Scientist: The target is a peroxiredoxin from Microbacteriaceae: MQARTTPIAPGDTVPRFELTRPDDAPVELRELLDADRTLLYFMRTPTCPVCHAHLRQMERTEVEDVALAERLVVIVPGDAQDTANVAARHPLLSGRIVGSLDAHAAVGLFVRAGLQQSGSFVVDQSGTVLTARTATVPVNAYREAEAIGCLTAAGRGNIPTQ

The starting design is a nanobody: QVQLVESGGGLVQPGGSLRLSCAASRSLSDFYNMGWYRQAPGKERESVASHLNEDHTYYADSVKGRFTISRDNAKNTVYLQMNSLKPEDTAVYYCTTFDRPRYKASWGQGTQVTVSS

Predicted structure:
């Protein structure tokens, strides 16, 4: 896989990268894209407090809306142990938490001055990016209203003449 | 379709102990993890403890050293042993899991724990 020089953007297709489940089983991203639209949330680090606050927001949304976990993939930049540790903290999301050592670079989330970038991308079932939010400061990596709005919107950017 | 039934809550004095139980309607091997959340009055729900496997157990900082999560696979039951209870532990405690075959989160009805003299 060639390293990107810019983040993926709306209209791009999410590239291939290796993913592992918390139990170290391999998985392909497309196997996780059963819903019409899926949020891909890329954590900054496995222990990042702001990232875990975002995951707690998502768990709260799941308690209030039964469908969010099915429309979410959390990508941990780490090995199987890092991934398992994140999943253990967030039992309501654990089946949607995966790890990768190359996914961040593949989507153009770089390490700058020792700091891993993070972000949120909403994709369709083919992996086509619908919205993209990249962040150097992790607080900016996730906006709940933006993400939920995109996940639940009718159509794929075309408004029917009604 | 997973049913989770919590029990073991109640009223206890500060310094006391309780053991919560969560009986699942299916084998515990069907889940990525099982855990406990709690919600105190006026506060958001927070993760307290969870068990992914023997090597991956999480405890919130506020309960480390006082609470222990464990499981009995033969009974499809997860336990939360709560020792040295404080008034701050007063909350409704919810058992939670992520169902591996269906990729769905599940939680029970909750059990009230009240720590008061």
């Amino acid at each position: 896989m060639q390293a990107r020089t810019t983040p993926i953007a709306p209209g791009d297709t999410v590239p291939r990268f290796e993913l592992t489940r918390p139990d170290d089983a391999p998985v392909e991203l497309r196997e996780l894209l059963d819903a019409d639209r899926t949020l891909l949330y890329f954590m900054r680090t496995p222990t990042c407090p702001v990232c875990h606050a975002h995951l707690r927001q998502m768990e709260r949304t799941e308690v209030e809306d039964v469908a969010l976990a099915e429309r979410l993939v959390v990508i941990v930049p780490g090995d199987a142990q890092d991934t398992a540790n994140v999943a253990a903290r967030h039992p309501l999301l654990s089946g949607r938490i995966v790890g990768s050592l190359d996914a961040h670079a593949a989507v153009g989330l770089f390490v700058r001055a020792g700091l891993q970038q993070s972000g949120s991308f909403v994709v369709d079932q083919s992996g086509t990016v619908l919205t993209a939010r990249t962040a150097t400061v992790p607080v900016n990596a996730y906006r709940e209203a933006e993400a939920i709005g995109c996940l639940t919107a009718a159509g794929r950017g075309n408004i029917p003449t009604q | 379709q997973v049913q989770l039934v919590e029990s073991g809550g109640g009223l206890v004095q500060p310094g006391g102990s309780l053991r919560l139980s969560c009986a699942a309607s299916r084998s515990l091997s069907d889940f990525y993890n099982m855990g406990w959340y709690r919600q105190a009055p006026g506060k958001e729900r927070e993760s307290v403890a969870s068990h992914l496997n023997e090597d991956h157990t999480y405890y919130a900082d506020s309960v480390k050293g006082r609470f222990t999560i464990s499981r009995d696979n033969a009974k499809n039951t997860v336990y939360l042993q709560m020792n040295s209870l404080k008034p701050e532990d007063t909350a409704v405690y919810y058992c939670t899991t992520f169902d591996r075959p269906r990729y769905k989160a599940s939680w029970g009805q909750g059990t009230q724990v009240t720590v008061s003299s």

Numbering each chain sequentially, with no antibody scheme, how does the binder sit?

Colleague: Its three CDR loops and part of its framework cover a largely helical surface. The binder's Tyr37, Thr96, Phe98, Ala105 and Trp107 gather around the target's Leu92. CDR1 lies by the target's Ser94, and CDR2 along the stretch from Ala84 to Arg89. Binder residues Glu44 and Lys104 form salt bridges with the target's Arg60 and Glu70. All structures and outcomes here are computed, with no experimental confirmation.

Scientist: In CDR1, Tyr32 hydrogen-bonds to the target's Arg21 and rests against it, Ser94 and Gly95. How does a variant with asparagine in place of Tyr32 fare in the predictions?

Colleague: Far worse than the start, which remains the running best. The model cannot place it reliably, so there are no new contacts to read. The shorter side chain may give up the ring's contacts without compensation in this setting.

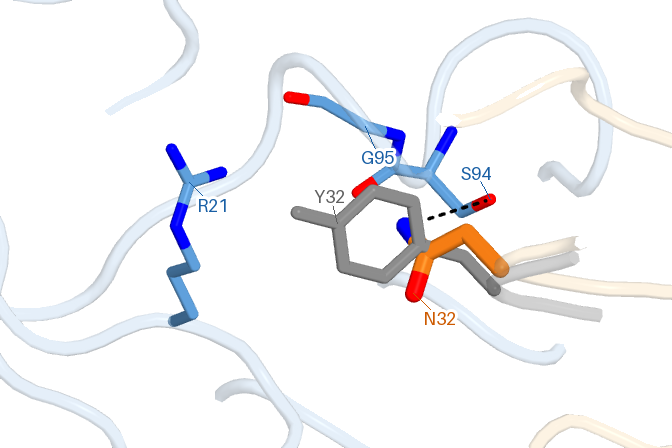
Asparagine in place of Tyr32 near target Arg21, Ser94 and Gly95, with the old side chain gray, the new one orange and target residues blue. These views use one predicted model apiece and draw its polar contacts as dashes; the discussion ignores those that don't recur across predictions.

Scientist: Take arginine in place of both Tyr32 and Leu52, a CDR2 residue touching the target's Ala84. What does that do to predicted affinity?

Colleague: It reduces it sharply, and the pose is uncertain, so neither mutation is kept. Positive charge might be unwelcome near the target's Arg21, or beside its nonpolar Ala84, but the effects cannot be separated.

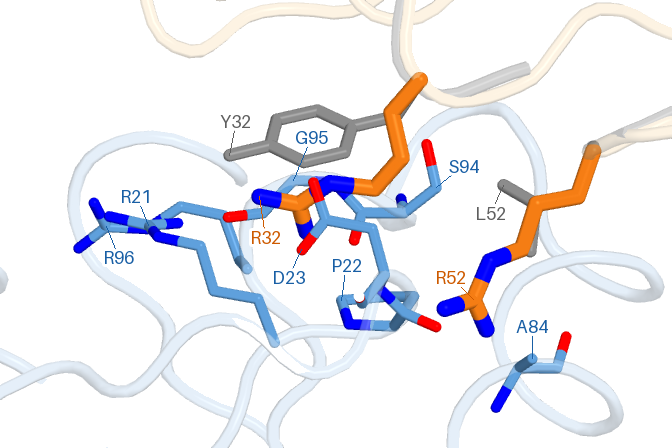
Arginines in place of Tyr32 and Leu52, laid onto the earlier pose near target Arg21, Ala84 and Ser94.

Scientist: The binder's Asn33 touches the target's Pro91 and hydrogen-bonds to Ser94 and the backbone of Ala87. Does serine in place of Asn33 reduce predicted binding?

Colleague: No, it increases it, and this becomes the running best. Ser33 still hydrogen-bonds to Ser94 and now also to the backbone of Pro91, letting go of Ala87. A small hydroxyl side chain probably fits more easily this close to the target's main chain.

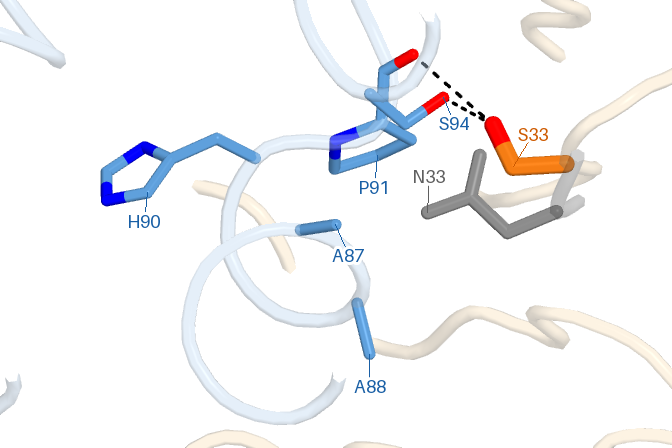
Serine in place of Asn33, with target Ala87, Pro91 and Ser94.

Scientist: In CDR3, Tyr103 now hydrogen-bonds to the target's Arg21 and lies against it, Leu32 and Arg96. How does arginine in place of Tyr103 compare with the running best?

Colleague: About equally in the prediction, so tyrosine stays. The arginine forms a salt bridge with the target's Asp34 and a hydrogen bond to the backbone of Glu31. Lost ring contacts and the nearby positive charge of the target's Arg96 may cancel those gains.

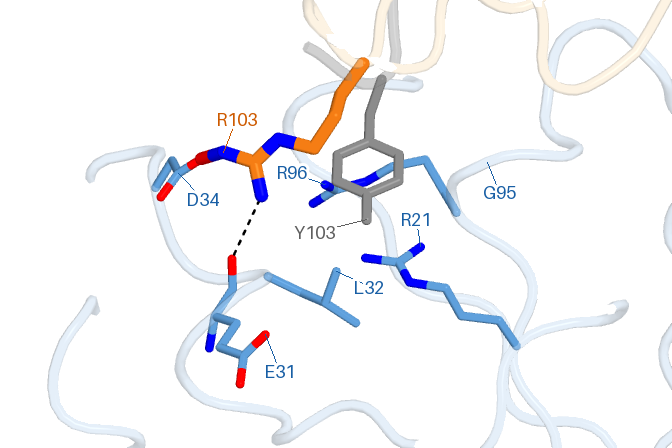
Arginine in place of Tyr103, with target Arg21, Glu31, Asp34 and Arg96.

Scientist: With Ser33 present, Tyr32 touches the target's Arg21, Pro22, Ser94 and Gly95. What does asparagine in place of Tyr32 do to expected affinity here?

Colleague: It reduces it, and the model finds no dependable pose. Ser33 alone apparently does not make up for this mutation, and the running best stands.

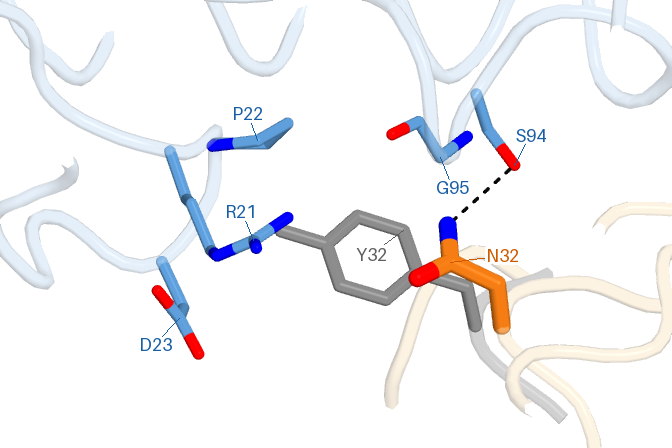
Asparagine in place of Tyr32, with target Arg21, Pro22, Ser94 and Gly95.

Scientist: Tyr58 in CDR2 leans on the target's Ala88 and Arg89. Does isoleucine in place of Tyr58 reduce predicted binding?

Colleague: Yes, greatly, and it is dropped. Its placement is too uncertain to interpret. An aromatic ring can lie flat against an arginine, which a short, branched side chain may fail to imitate.

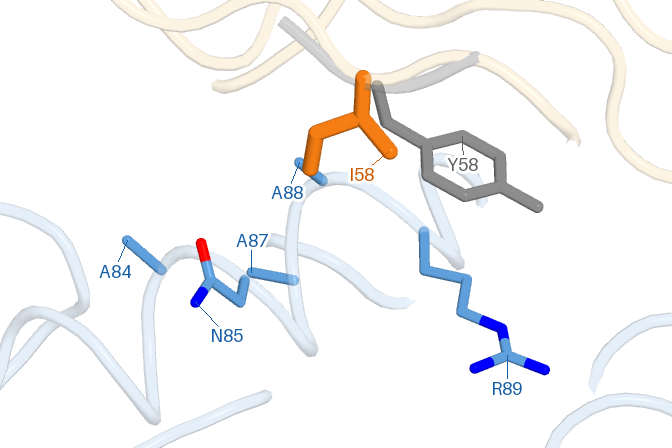
Isoleucine in place of Tyr58, laid onto the earlier pose near target Ala88 and Arg89.

Scientist: How does leucine in place of Tyr58 fare, facing those same target residues?

Colleague: It is predicted to be far worse than the running best, also without a trustworthy pose. Both aliphatic replacements lose, which suggests that hydrophobicity is not enough. Tyrosine stays, perhaps favored for its ring or reach.

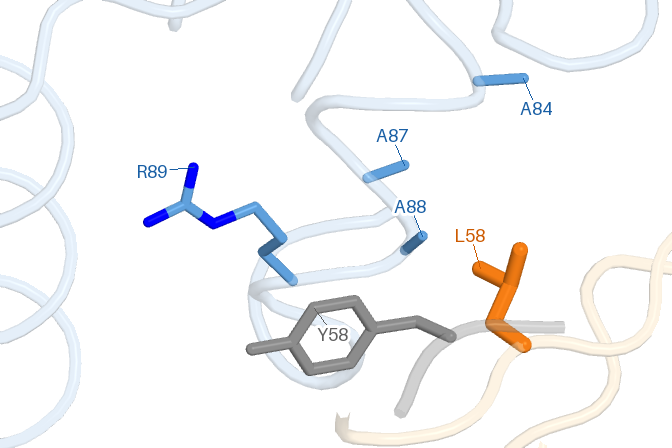
Leucine in place of Tyr58, with target Ala88 and Arg89.

Scientist: Back at Tyr32, against the target's Arg21, Pro22, Ser94 and Gly95, what does isoleucine in its place do to modelled affinity?

Colleague: It leaves it about where it was, and is not adopted. Ile32 touches only Ser94, so the ring's wider contacts seem dispensable. The contacts don't explain why isoleucine is tolerated where asparagine is not.

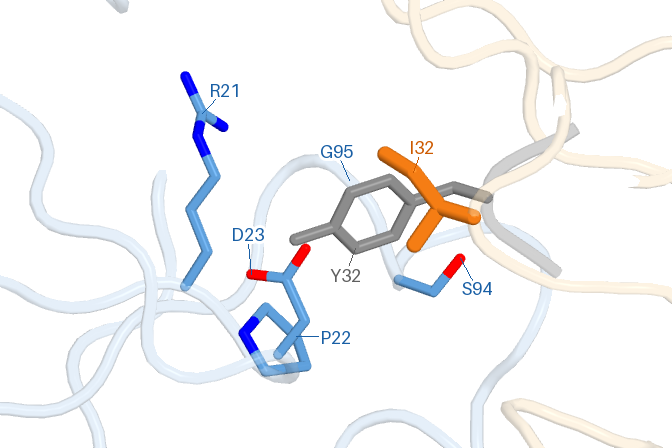
Isoleucine in place of Tyr32, with target Arg21, Pro22, Ser94 and Gly95.

Scientist: Ala105 in CDR3 touches the target's Leu92. Does proline in place of Ala105 reduce predicted binding?

Colleague: No, it increases it, so Pro105 joins Ser33 in the running best. Proline keeps Leu92 and also reaches the target's Glu62 and Ala69. Its compact ring probably fills the space better, and may stiffen the loop.

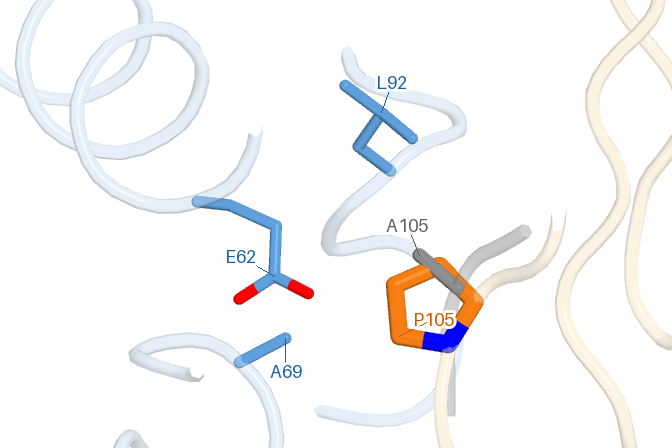
Proline in place of Ala105, with target Glu62, Ala69 and Leu92.

Scientist: The binder's Arg102 makes no lasting contact with the target. How does glutamine in place of Arg102 fare?

Colleague: About equally by prediction, so arginine remains. Glutamine also stays clear, suggesting that this charge matters little. Elsewhere, the binder's Tyr37 gains a hydrogen bond to the target's Leu92 backbone, while Tyr32 loses touch with the target's Ser94.

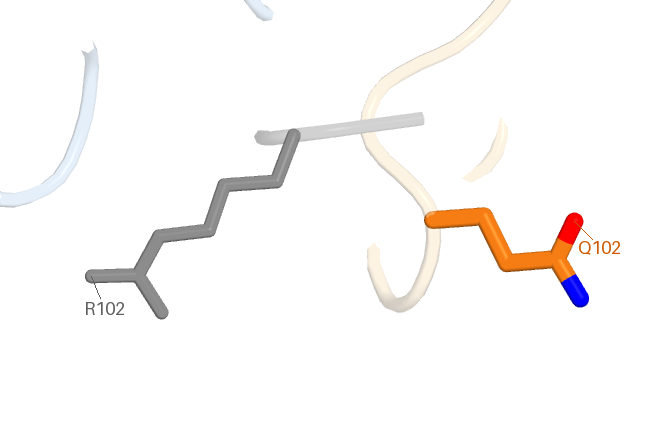
Glutamine in place of Arg102, with the old binder laid onto the new pose and no target residue close enough to draw.

Scientist: In the running best, Tyr32 touches the target's Ser94 and Gly95, and Pro105 its Glu62, Ala69 and Leu92. What do leucine in place of Tyr32 and tyrosine in place of Pro105 together do to predicted affinity?

Colleague: They reduce it steeply, and both are discarded. The binder's Leu32 meets the target's Pro22, Asp23 and Ser94, and Tyr105 hydrogen-bonds to the target's backbone from Leu92 through Gly95. But the binder's Phe98 loses its hold on Leu92 and Leu93. The bulky tyrosine may displace it, though neither mutation is isolated. New hydrogen bonds do not guarantee a better design.

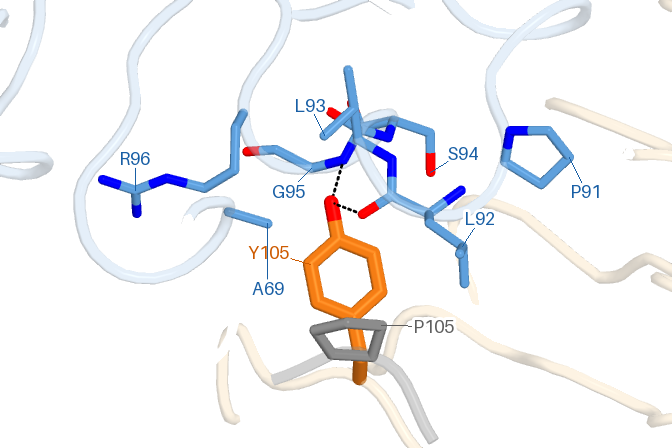
Tyrosine in place of Pro105, with target Ala69, Leu92, Leu93, Ser94 and Gly95.

Scientist: Does lysine in place of Arg102, which sits clear of the target, reduce expected binding?

Colleague: No, predicted binding holds, and the running best is unchanged. Lysine finds no stable partner either, while the binder's Lys104 slips off the target's Glu70. As with glutamine, the position seems to contribute little.

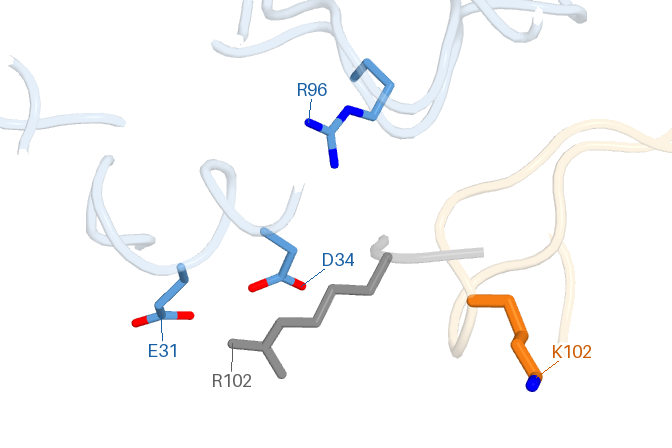
Lysine in place of Arg102, with target Glu31, Asp34 and Arg96.

Scientist: Tyr32 still touches the target's Ser94 and Gly95, while Tyr103 has no steady partner in the running best. How does a variant with asparagine in place of Tyr32 and arginine in place of Tyr103 fare?

Colleague: Far better in the prediction, and it becomes the running best. Asn32 keeps both contacts and adds a hydrogen bond to the Gly95 backbone. Arg103 forms a salt bridge with the target's Asp34. The binder's Ser33 shifts its hydrogen bonding toward the backbone of the target's Ala87 and Ala88.

Scientist: Yet separately, the asparagine loses and the arginine changes little.

Colleague: Those variants lack Pro105. The mutations may support each other, depend on the proline, or both, so neither gets the credit alone. A mutation's worth can depend on the rest of the binder.

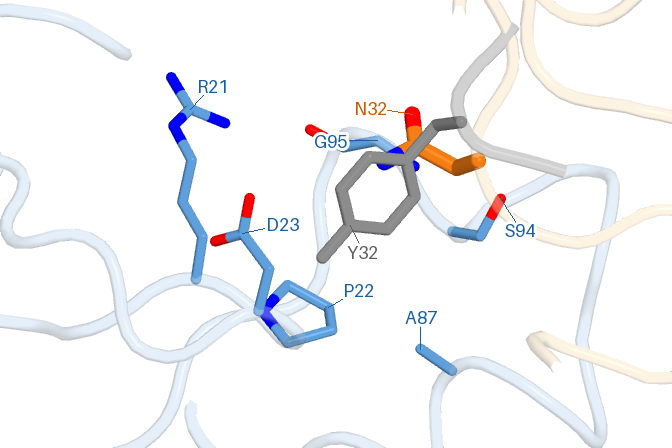
Asparagine in place of Tyr32, with target Ala87, Ser94 and Gly95.

Scientist: In CDR2, Asp55 makes no regular contact and Thr57 only grazes the target's Ala88. What do serine in place of Asp55 and isoleucine in place of Thr57 do to predicted affinity?

Colleague: They leave it roughly alone and are not kept. Neither new side chain engages the target, which probably explains the indifference, although the binder's Asn32 no longer presses against the target's Gly95.

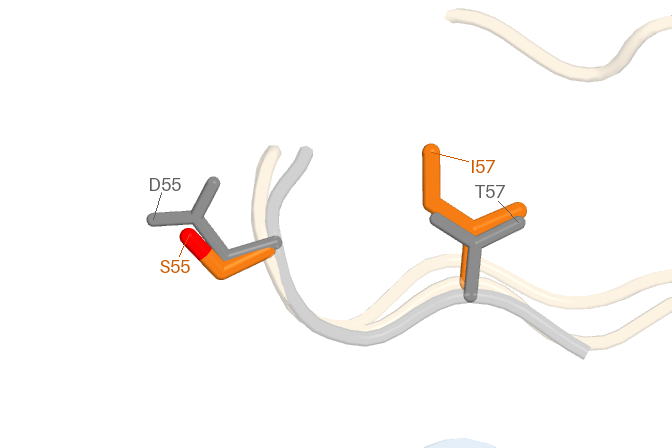
Serine in place of Asp55 and isoleucine in place of Thr57, with no target residue close enough to draw.

Scientist: Asn32 rests on the target's Ser94 and Gly95 and hydrogen-bonds to the Gly95 backbone. Does aspartate in place of Asn32 reduce predicted binding?

Colleague: Yes, severely, so asparagine stays. Aspartate touches the same residues but loses the hydrogen bond, and the binder's Ser33 lets go of the target's Ala87 and Ala88. The shapes are nearly identical, so the likely cause is trading an amide that donates hydrogen bonds for a charged group that cannot.

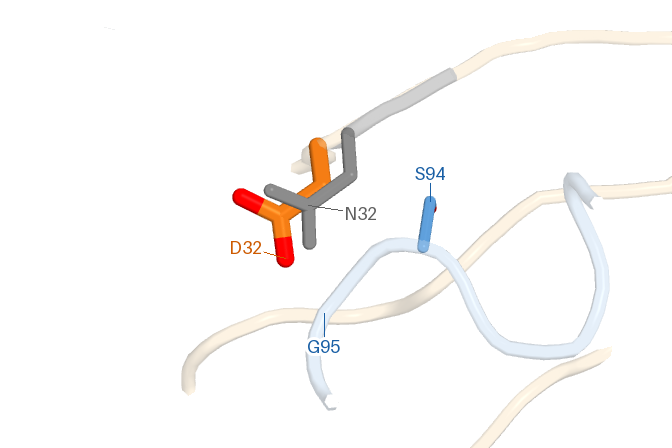
Aspartate in place of Asn32, with target Ser94 and Gly95.

Scientist: Which design is best overall?

Colleague: The one carrying Asn32, Ser33, Arg103 and Pro105. It is predicted to be far better than the start, with a confidently modelled interface.

Its sequence is: QVQLVESGGGLVQPGGSLRLSCAASRSLSDFNSMGWYRQAPGKERESVASHLNEDHTYYADSVKGRFTISRDNAKNTVYLQMNSLKPEDTAVYYCTTFDRPRRKPSWGQGTQVTVSS

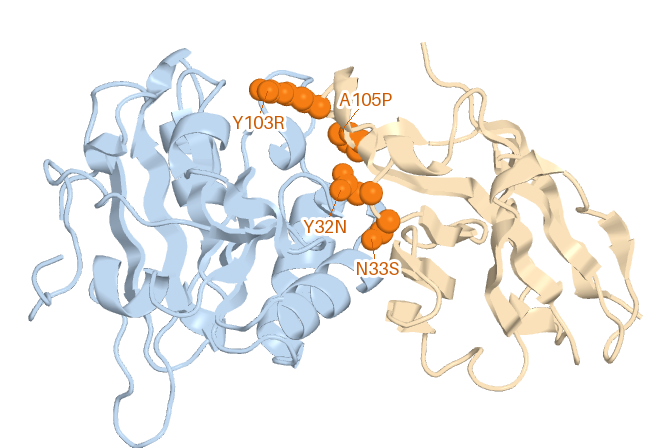
The whole final complex, with the target pale blue, the binder pale orange and the side chains that differ from the start as orange spheres.

Scientist: What does this target want from a binder?

Colleague: The predictions favor a snug cover over the target's Pro91 to Gly95. The binder's Tyr37, Thr96, Phe98 and Trp107 supply much of it, and Glu44 pairs with the target's Arg60, though none of these is varied. On the binder, the predictions also favor a compact proline at 105 beside the target's Leu92, a small hydroxyl at 33 near the target's backbone, and tyrosine at 58 against the target's Arg89. Asparagine at 32, bonding to the target's Gly95, is favored together with arginine at 103, reaching the target's Asp34, in a binder that already has Ser33 and Pro105.

Binder positions 55, 57 and 102 appear tolerant but offer little. The predictions argue against aspartate at 32, asparagine there without its companions, branched aliphatic side chains at 58, paired arginines at 32 and 52, and leucine at 32 combined with a bulky tyrosine at 105.